The binder covers a patch of a bacterial CTP pyrophosphohydrolase where several strands meet their neighboring loops, at the edge of a helix. The surface is chemically mixed, with leucine, valine and methionine side chains lying among glutamines and charged residues. A 65-residue helical minibinder rests against it, mainly through its third helix and the start of its second. Every structure and outcome described here is a computed prediction, not a measurement.

Target sequence: MSDIWYMVNVEAAIYKADKWLIIQRGLNEDHAPGMLSLVGGKVENAGIDQNILEKTLVREVREEVLLEIQNLNYLESKSFKTDDGKLVVDIVLTCEHKSGTATPVSKNEVEAVVWMTADEIIACDQVPGYLKETIKRADKIRLSL

Starting binder sequence: VAKDFDNMSDEEIEEYAEELVKENPKANFFDLVKMLKEEVSDPEVLQRFKRALFPLFKAKLLAAQ

Co-folded model of the target and the binder:
Amino acid sequence: MSDIWYMVNVEAAIYKADKWLIIQRGLNEDHAPGMLSLVGGKVENAGIDQNILEKTLVREVREEVLLEIQNLNYLESKSFKTDDGKLVVDIVLTCEHKSGTATPVSKNEVEAVVWMTADEIIACDQVPGYLKETIKRADKIRLSL
Amino acid sequence: VAKDFDNMSDEEIEEYAEELVKENPKANFFDLVKMLKEEVSDPEVLQRFKRALFPLFKAKLLAAQ
């Protein structure tokens, strides 16, 4: 019986006050080009290490949108298969904005950034349904803090 | 009669893209690309449609903030 291998992807649901950071993916991205999503990236080979989800998100958020984040907490995980057949575990952490101004670094990865309240996200027809559900859960947690 | 998407000029593609967004106000970028894939056979023409659609959705996003 062959082993089943998953790529691990992590995403940051970043809040600043009552707003969440939403990005538009670049047109030439391999997965979901042009779609509205959270900042994130793949867990890559960094040898044997601890807190690899958090370390990955801190790095990806810095590299993609020039933000520092803090208070990273597990929110949810999902699995799916990409169009080219790769198996993925996707893990979402809630994160608080610490410093910096959200700025796309490479248009190939991030075309645009916006800060939106949960109500604005839920009302936005461009936002996919699964992202609306993720933000609803995240915002309930934020409000309980 | 199906449109001849594969022979459209860039101007015709832009006009069709604008009409698609207007006629499908709740569709996102990915929804419209899926609709076009059912009718556009040439991948290069599909890419031209994506380039025409993309700025329209960026503008909608920025207006929503």
């Amino acid at each position: 019986m062959s082993d089943i291998w998953y790529m691990v992807n992590v995403e940051a649901a970043i809040y600043k006050a009552d707003k969440w950071l939403i990005i538009q993916r670049g047109l030439n991205e391999d997965h979901a080009p042009g779609m509205l999503s959270l900042v994130g990236g793949k867990v890559e080979n960094a040898g044997i290490d601890q807190n690899i989800l958090e370390k990955t998100l801190v790095r990806e958020v810095r590299e993609e949108v020039l933000l520092e984040i803090q208070n990273l907490n597990y929110l949810e995980s999902k699995s799916f298969k990409t169009d080219d057949g790769k198996l993925v575990v996707d893990i979402v952490l809630t994160c608080e904005h610490k410093s910096g101004t959200a700025t796309p670094v490479s248009k190939n990865e991030v075309e645009a950034v916006v800060w939106m309240t949960a109500d604005e996200i839920i009302a936005c027809d461009q936002v996919p349904g699964y992202l609306k559900e993720t933000i609803k859960r995240a915002d309930k947690i934020r409000l309980s803090l | 009669v199906a449109k001849d998407f594969d022979n459209m000029s860039d101007e015709e593609i832009e006009e069709y893209a604008e009409e698609l967004v207007k006629e499908n106000p709740k569709a996102n970028f990915f929804d419209l690309v899926k609709m076009l894939k059912e009718e556009v056979s040439d991948p290069e023409v599909l890419q031209r449609f994506k380039r025409a659609l993309f700025p329209l959705f960026k503008a909608k996003l920025l207006a929503a903030q």

Each candidate carries one or more swaps in the binder and is compared with the template, the best design up to that point.

## Candidate 1: R51L and L61I

Both swaps are in the binder's third helix, where R51 grazes the target's L27 and L61 packs against the target's strand residues L36 and V114. The candidate ranks lower, and the starting design remains the template.

No reliable bound arrangement emerges, so there are no new contacts to read. Isoleucine branches closer to the backbone than leucine and may fit this hydrophobic spot less well, although the loss of the arginine could equally be responsible.

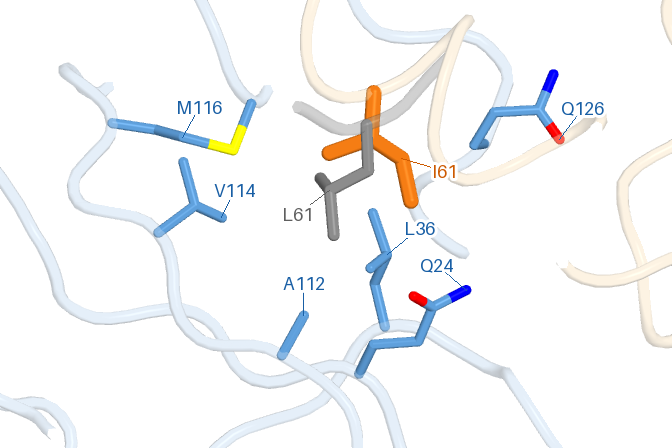
L61I near the target's L36 and V114, with the old side chain in gray, the new one in orange and target residues in blue. Dashes in these pictures mark polar contacts in a single prediction; some don't hold up in repeat predictions, and the text doesn't count them.

## Candidate 2: K26Q and F29N

The binder's K26, in a loop, lies against the target's D125, while F29, in the second helix, covers the target's L27, P33 and G34. With these swaps the modelled interaction gets weaker, and neither is kept.

The binder's placement becomes uncertain. A flat aromatic ring suits a surface of leucine, proline and glycine, which a small polar amide would cover poorly. Removing a positive charge beside an aspartate may also contribute.

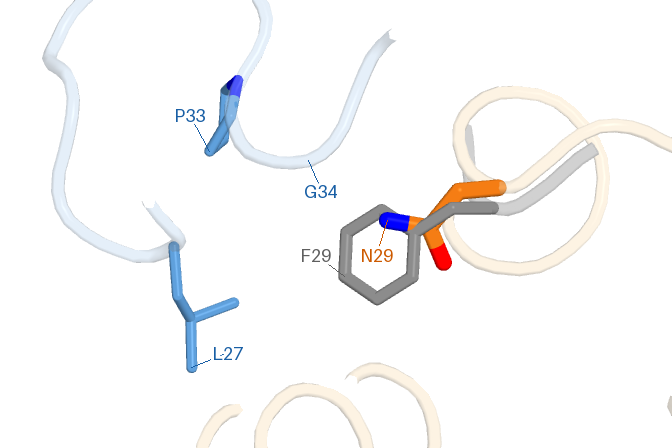
F29N overlaid on the template's pose, with the target's L27, P33 and G34.

## Candidate 3: K58N and Q65Y

K58, in the binder's third helix, packs against the target's E111 and A112 and forms a salt bridge with E111, despite the like charge of the target's K107 nearby. The binder's last residue, Q65, rests on the target's V114. This pair underperforms in silico and is dropped.

The prediction settles on no dependable complex. Asparagine is short and neutral, so it cannot reproduce the salt bridge, but the effect of that loss cannot be separated from that of the bulky terminal tyrosine.

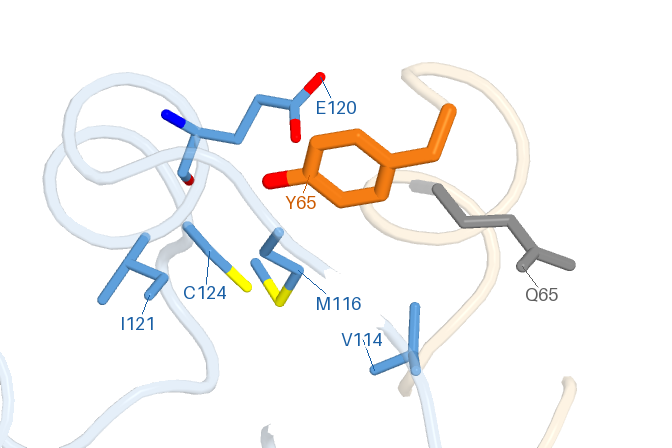
Q65Y with the target's V114, M116, E120 and C124.

## Candidate 4: S41G and F54V

The binder's S41 is a loop residue with no lasting target contact. F54, in the third helix, spreads across the target's Q24, G26, L27, G34 and E111. The candidate ranks higher and becomes the template.

V54 touches a smaller area, the target's L27 and E111, and gains a backbone hydrogen bond with the target's Q24. Nearby, the binder's K50 and R51 settle onto the target's L27 as F29 leaves it, and the binder's N28 reaches the target's M35. A smaller side chain may let the helix seat differently. G41 makes no steady contact, though an indirect contribution is possible.

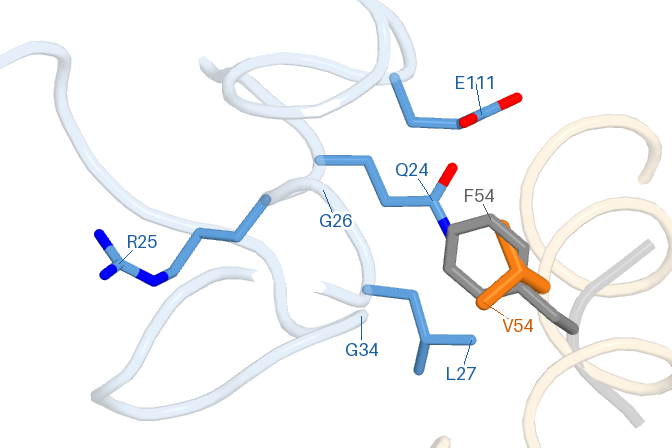
F54V with the target's Q24, G26, L27, G34 and E111.

## Candidate 5: R51M

The binder's R51 now lies on the target's loop residue L27. Exchanging it for methionine leaves the ranking essentially unchanged, and the template keeps arginine.

M51 makes the same contact. This suggests that the target's leucine uses the nonpolar length of the side chain and has little need for its charged tip.

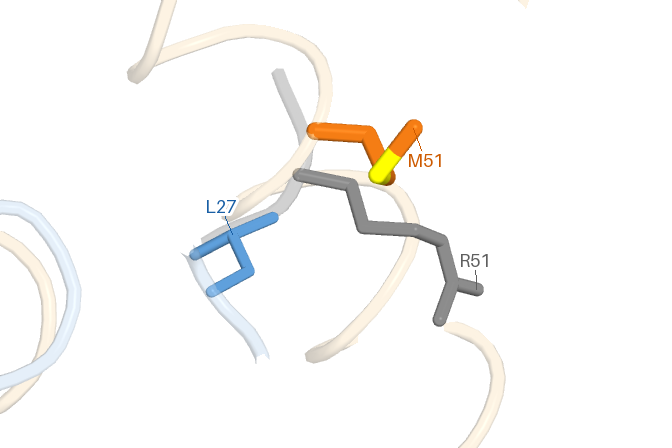
R51M beside the target's L27.

## Candidate 6: N28Q and L62I

N28, in the loop leading into the binder's second helix, contacts the target's M35 and Q126. L62, in the third helix, only brushes the target's V113 and V114. Together the swaps are predicted to weaken binding sharply, and both are discarded.

The model cannot place this binder with confidence. Asparagine just ahead of a helix often caps it, a job the longer glutamine does poorly, and isoleucine favors helices less than leucine. Either swap might therefore disturb the binder's own shape.

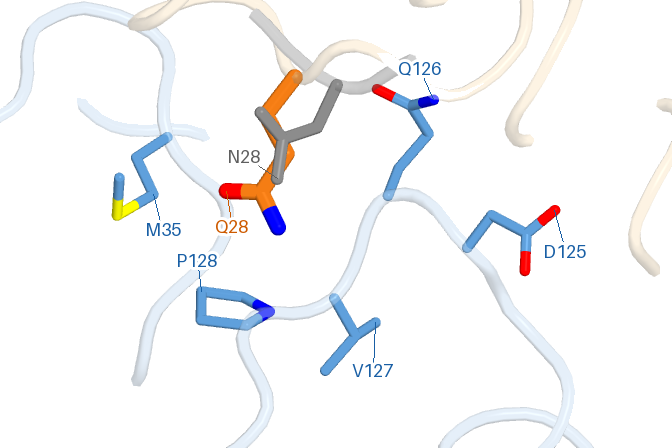
N28Q with the target's M35, D125 and Q126.

## Candidate 7: V54L

The binder's V54 contacts the target's L27 and E111 and has a backbone hydrogen bond with the target's Q24. The swap to leucine is computed to be favorable, and L54 enters the template.

Leucine keeps both packing partners, and the binder's F29 returns to the target's L27, although the hydrogen bond disappears. Leucine probably fills the space better than valine without the bulk of phenylalanine, and it is also better suited to a helix.

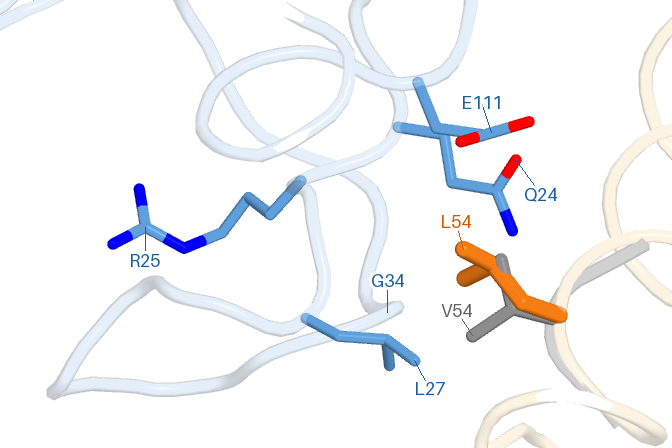
V54L with the target's Q24, L27 and E111.

## Candidate 8: F29H and K60G

The binder's F29 again covers the target's L27, P33 and G34, while K60, in the third helix, makes only glancing contact with the target's Q126. The candidate ranks much lower, so the template stands.

No trustworthy binding position is found. Histidine retains a ring but is smaller and more polar, and glycine tends to loosen a helix. Both candidates that replace F29 lose ground, which points to a need for a hydrophobic ring, though each carries a second swap.

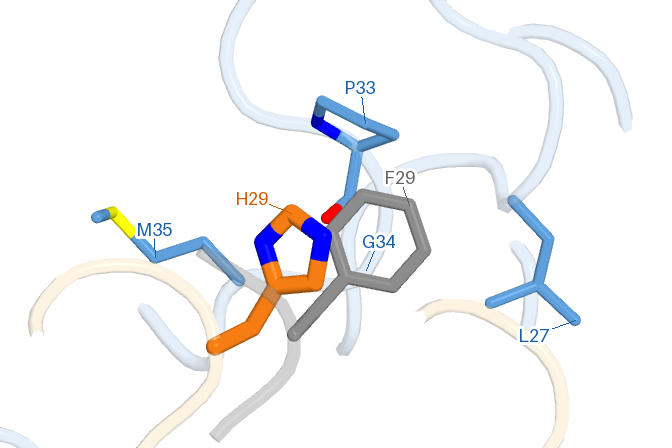
F29H with the target's L27, P33, G34 and M35.

## Candidate 9: F57Y

F57, in the binder's third helix, rests against the target's loop residue Q126, and the swap adds a hydroxyl to its ring. The modelled interaction gets much weaker, and phenylalanine stays.

Y57 still rests against the same glutamine. A hydroxyl can be costly when it lacks a good hydrogen-bond partner, but the contacts offer no explanation for a drop this large.

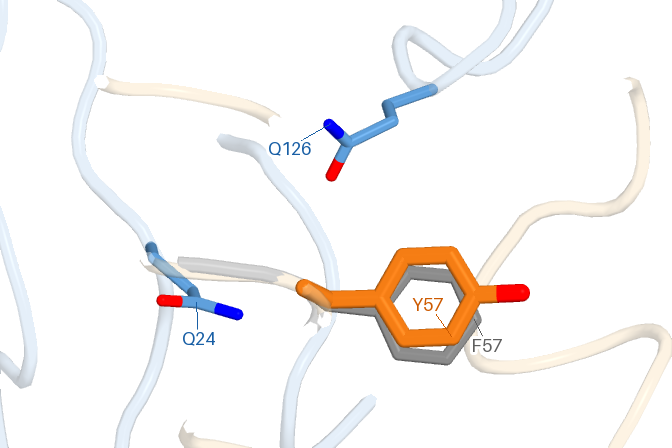
F57Y with the target's Q24 and Q126.

## Candidate 10: L54Q and K58H

These binder positions are one helical turn apart. L54 touches the target's L27 and E111, and K58 lies along the target's A112 and pairs with the charge of E111. The combination underperforms by a wide margin in silico and is not carried forward.

Without a reliable complex, the reason can only be inferred. Glutamine puts a polar group beside the target's leucine, and histidine, shorter than lysine and mostly neutral, is a poor salt-bridge partner. Either could account for the result.

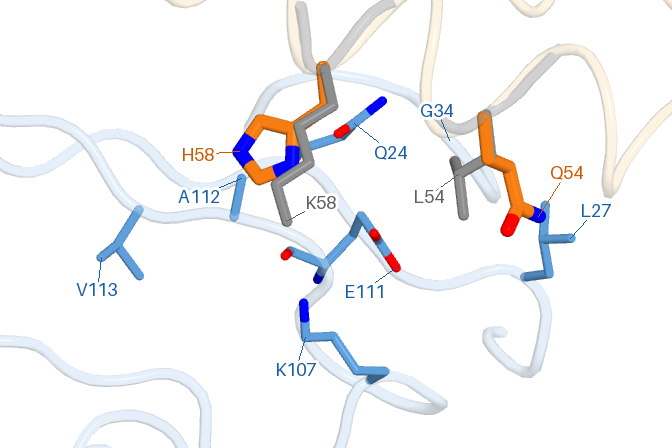
L54Q and K58H overlaid on the template's pose, with the target's L27, K107, E111 and A112.

## Candidate 11: K26N, L54F and A64G

In this template the binder's K26 just reaches the target's D125, L54 sits on the target's L27 and E111, and A64, late in the third helix, has no persistent contact. The swaps are computed to be strongly unfavorable, and none is retained.

The binding geometry is left unresolved. The return to phenylalanine agrees with the earlier hint that position 54 prefers less bulk. The starting design does accommodate that ring, however, so the lost lysine or the helix-loosening glycine may share the blame.

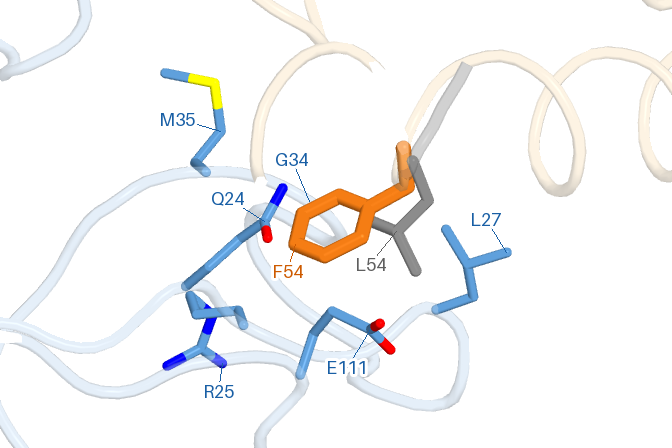
L54F overlaid on the template's pose, with the target's Q24, L27, G34 and E111.

## Candidate 12: F30N and D42N

F30, in the binder's second helix, packs against the target's M35, and D42 lies in a binder loop with no regular target partner. This candidate outperforms the template in silico and replaces it.

N30 still contacts the methionine, and N42 remains out of steady contact. A large ring appears unnecessary at position 30, where asparagine may leave less hydrophobic surface exposed. D42N also removes a negative charge, and the unchanged contacts do not reveal which swap helps.

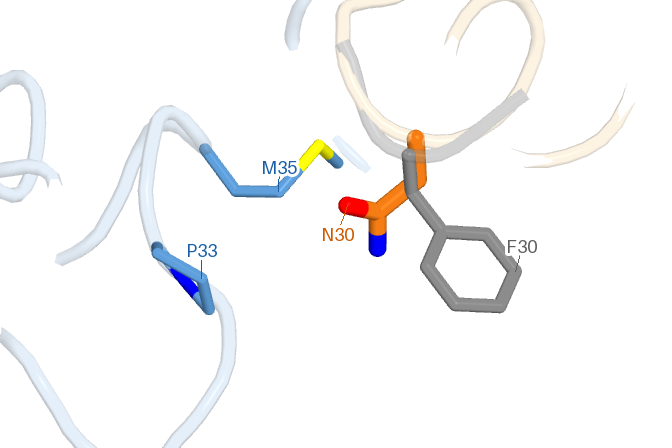
F30N with the target's P33 and M35.

## Candidate 13: V40I, P55Q and A64L

None of the old binder residues, V40 in a loop or P55 and A64 in the third helix, touches the target consistently. The candidate ranks about level with the template and is set aside.

Q55 forms a hydrogen bond with the target's E111, L64 skims the target's M116 and C124, and the binder's L54 gains a backbone hydrogen bond with the target's Q24. I40 finds no partner. The added contacts bring no clear advantage, perhaps because exposed hydrogen bonds largely replace bonds to water.

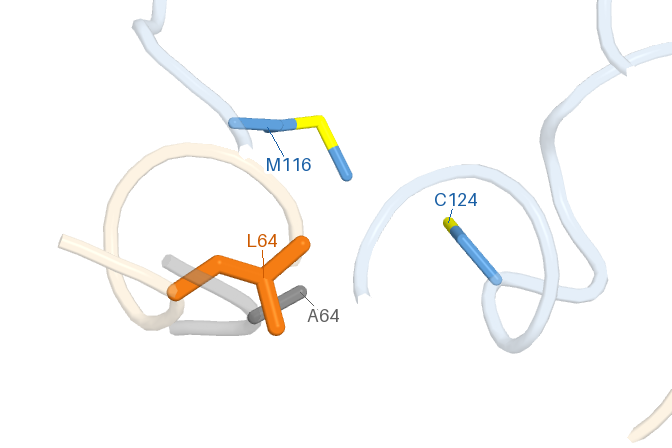
A64L with the target's M116 and C124.

## Candidate 14: L61G

The binder's L61 lies against the target's L36 and V114, and glycine removes its side chain altogether. The swap is predicted to weaken binding greatly, so leucine remains.

The binder no longer has a well-defined place on the target. Because this swap is made alone, it shows that the prediction depends on position 61. Glycine probably both uncovers the hydrophobic patch and destabilizes the helix.

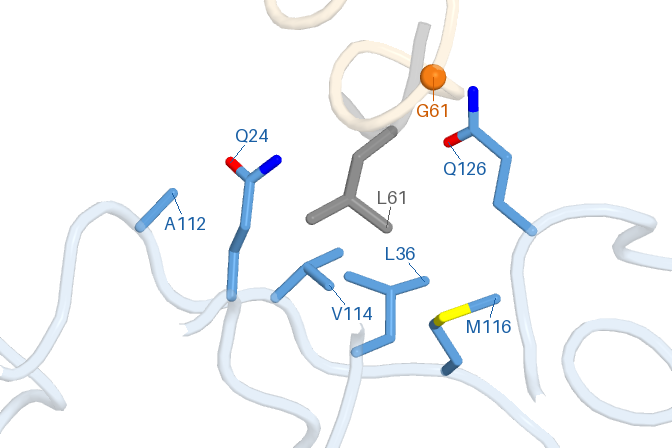
L61G with the target's L36, A112 and V114.

## Candidate 15: P55Q, F57Y and A64L

All three swaps fall in the binder's third helix. P55 and A64 lack steady contacts, while F57 packs against the target's Q126 and now also has a backbone hydrogen bond with it. The modelled interaction gets stronger, and this candidate takes over as the template.

Y57 keeps the packing but not that hydrogen bond. As in candidate 13, Q55 bonds with the target's E111 and the binder's L54 with the target's Q24, while L64 lightly touches the target's M116, E120 and C124.

F57Y alone ranked much lower on an earlier template, and the other two swaps gave no gain alongside V40I, so the benefit appears to depend on the combination. Removing proline may relax the helix enough to accommodate tyrosine, though no candidate isolates that effect.

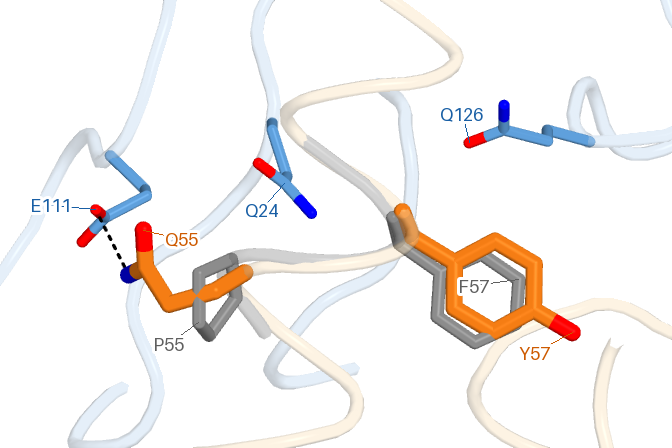
P55Q and F57Y with the target's Q24, E111 and Q126.

## Candidate 16: K58L

The binder's K58 still packs against the target's E111 and A112, near the target's K107, and holds its salt bridge with E111. With leucine in its place the design ranks far lower, and the lysine is kept.

No convincing complex is predicted. Leucine suits a helix and offers nonpolar surface, but it cannot pair with glutamate. Together with the asparagine and histidine candidates, this lone swap suggests that a long, positive side chain is worth more here than relief from the neighboring like charge.

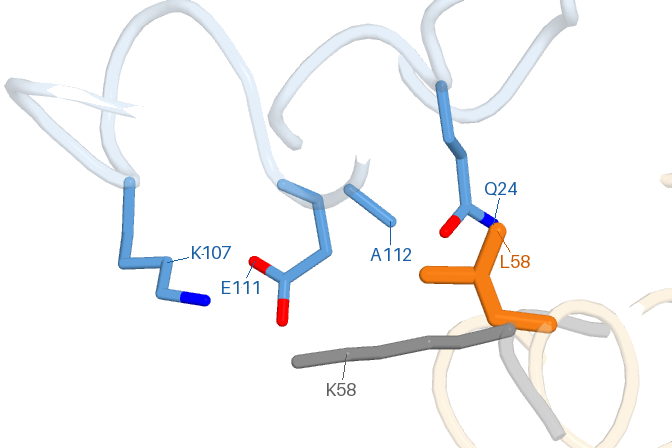
K58L overlaid on the template's pose, with the target's K107, E111 and A112.

## Candidate 17: E14A, L46M and R51K

E14, in the binder's first helix, and L46, in its third, have no sustained target contact, whereas R51 leans on the target's L27. The swaps are computed to be roughly neutral, and the template is unchanged.

K51 leans on the same leucine, and A14 and M46 gain no partners. As with methionine earlier, a long, flexible side chain seems sufficient at position 51.

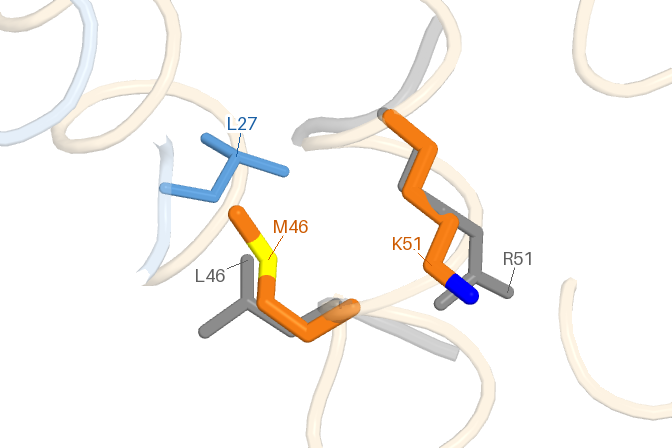
R51K and L46M, with the target's L27.

## Candidate 18: K3H and V40I

K3 and V40 are both loop residues of the binder that make no stable contact with the target. The ranking hardly moves, and neither swap is adopted.

H3 and I40 also stay clear of the interface, which probably explains why they matter so little.

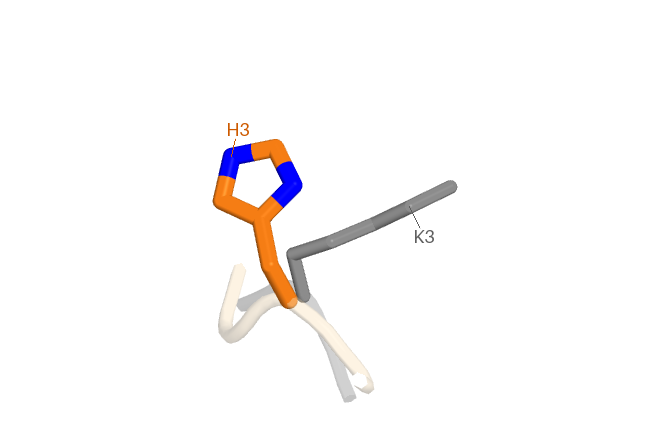
K3H, with no target residue close enough to be drawn.

## The resulting design

Candidate 15 is the best design overall. It ranks far higher than the starting binder, has a confidently predicted interface, and carries F30N, S41G, D42N, F54L, P55Q, F57Y and A64L.

Final binder sequence: VAKDFDNMSDEEIEEYAEELVKENPKANFNDLVKMLKEEVGNPEVLQRFKRALLQLYKAKLLALQ

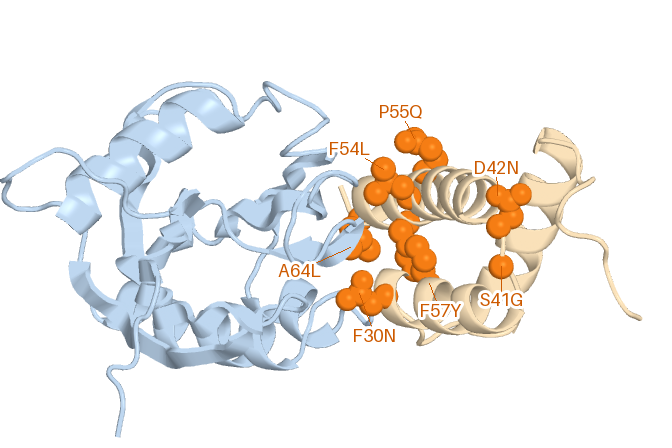
The final complex, with the target in pale blue, the binder in pale orange and the side chains that differ from the start as orange spheres.

## What this target wants

The predictions favor a binder helix that combines hydrophobic packing with a well-placed charge. The clearest evidence supports leucine at binder position 61, against the target's L36 and V114, and lysine at 58, paired with the target's E111. Position 54 does best with leucine, a medium-sized aliphatic side chain facing the target's L27 and E111. From the second helix, phenylalanine at 29 appears to suit the target's L27, P33 and G34, although it is never changed alone.

Around this core, binder position 51 accepts arginine, lysine or methionine against the target's L27, and asparagines at 28 and 30 serve against the target's M35. Tyrosine at 57, on the target's Q126, is favored only in the later design that also has glutamine at 55 and leucine at 64.

The predictions argue against stripping the side chain from binder position 61, removing the charge at 58, or introducing Y57 without its companions. Less certainly, they disfavor polar residues at 29 and 54, a return to a bulky ring at 54, glutamine at 28, loss of the lysine at 26, and glycine within the third helix.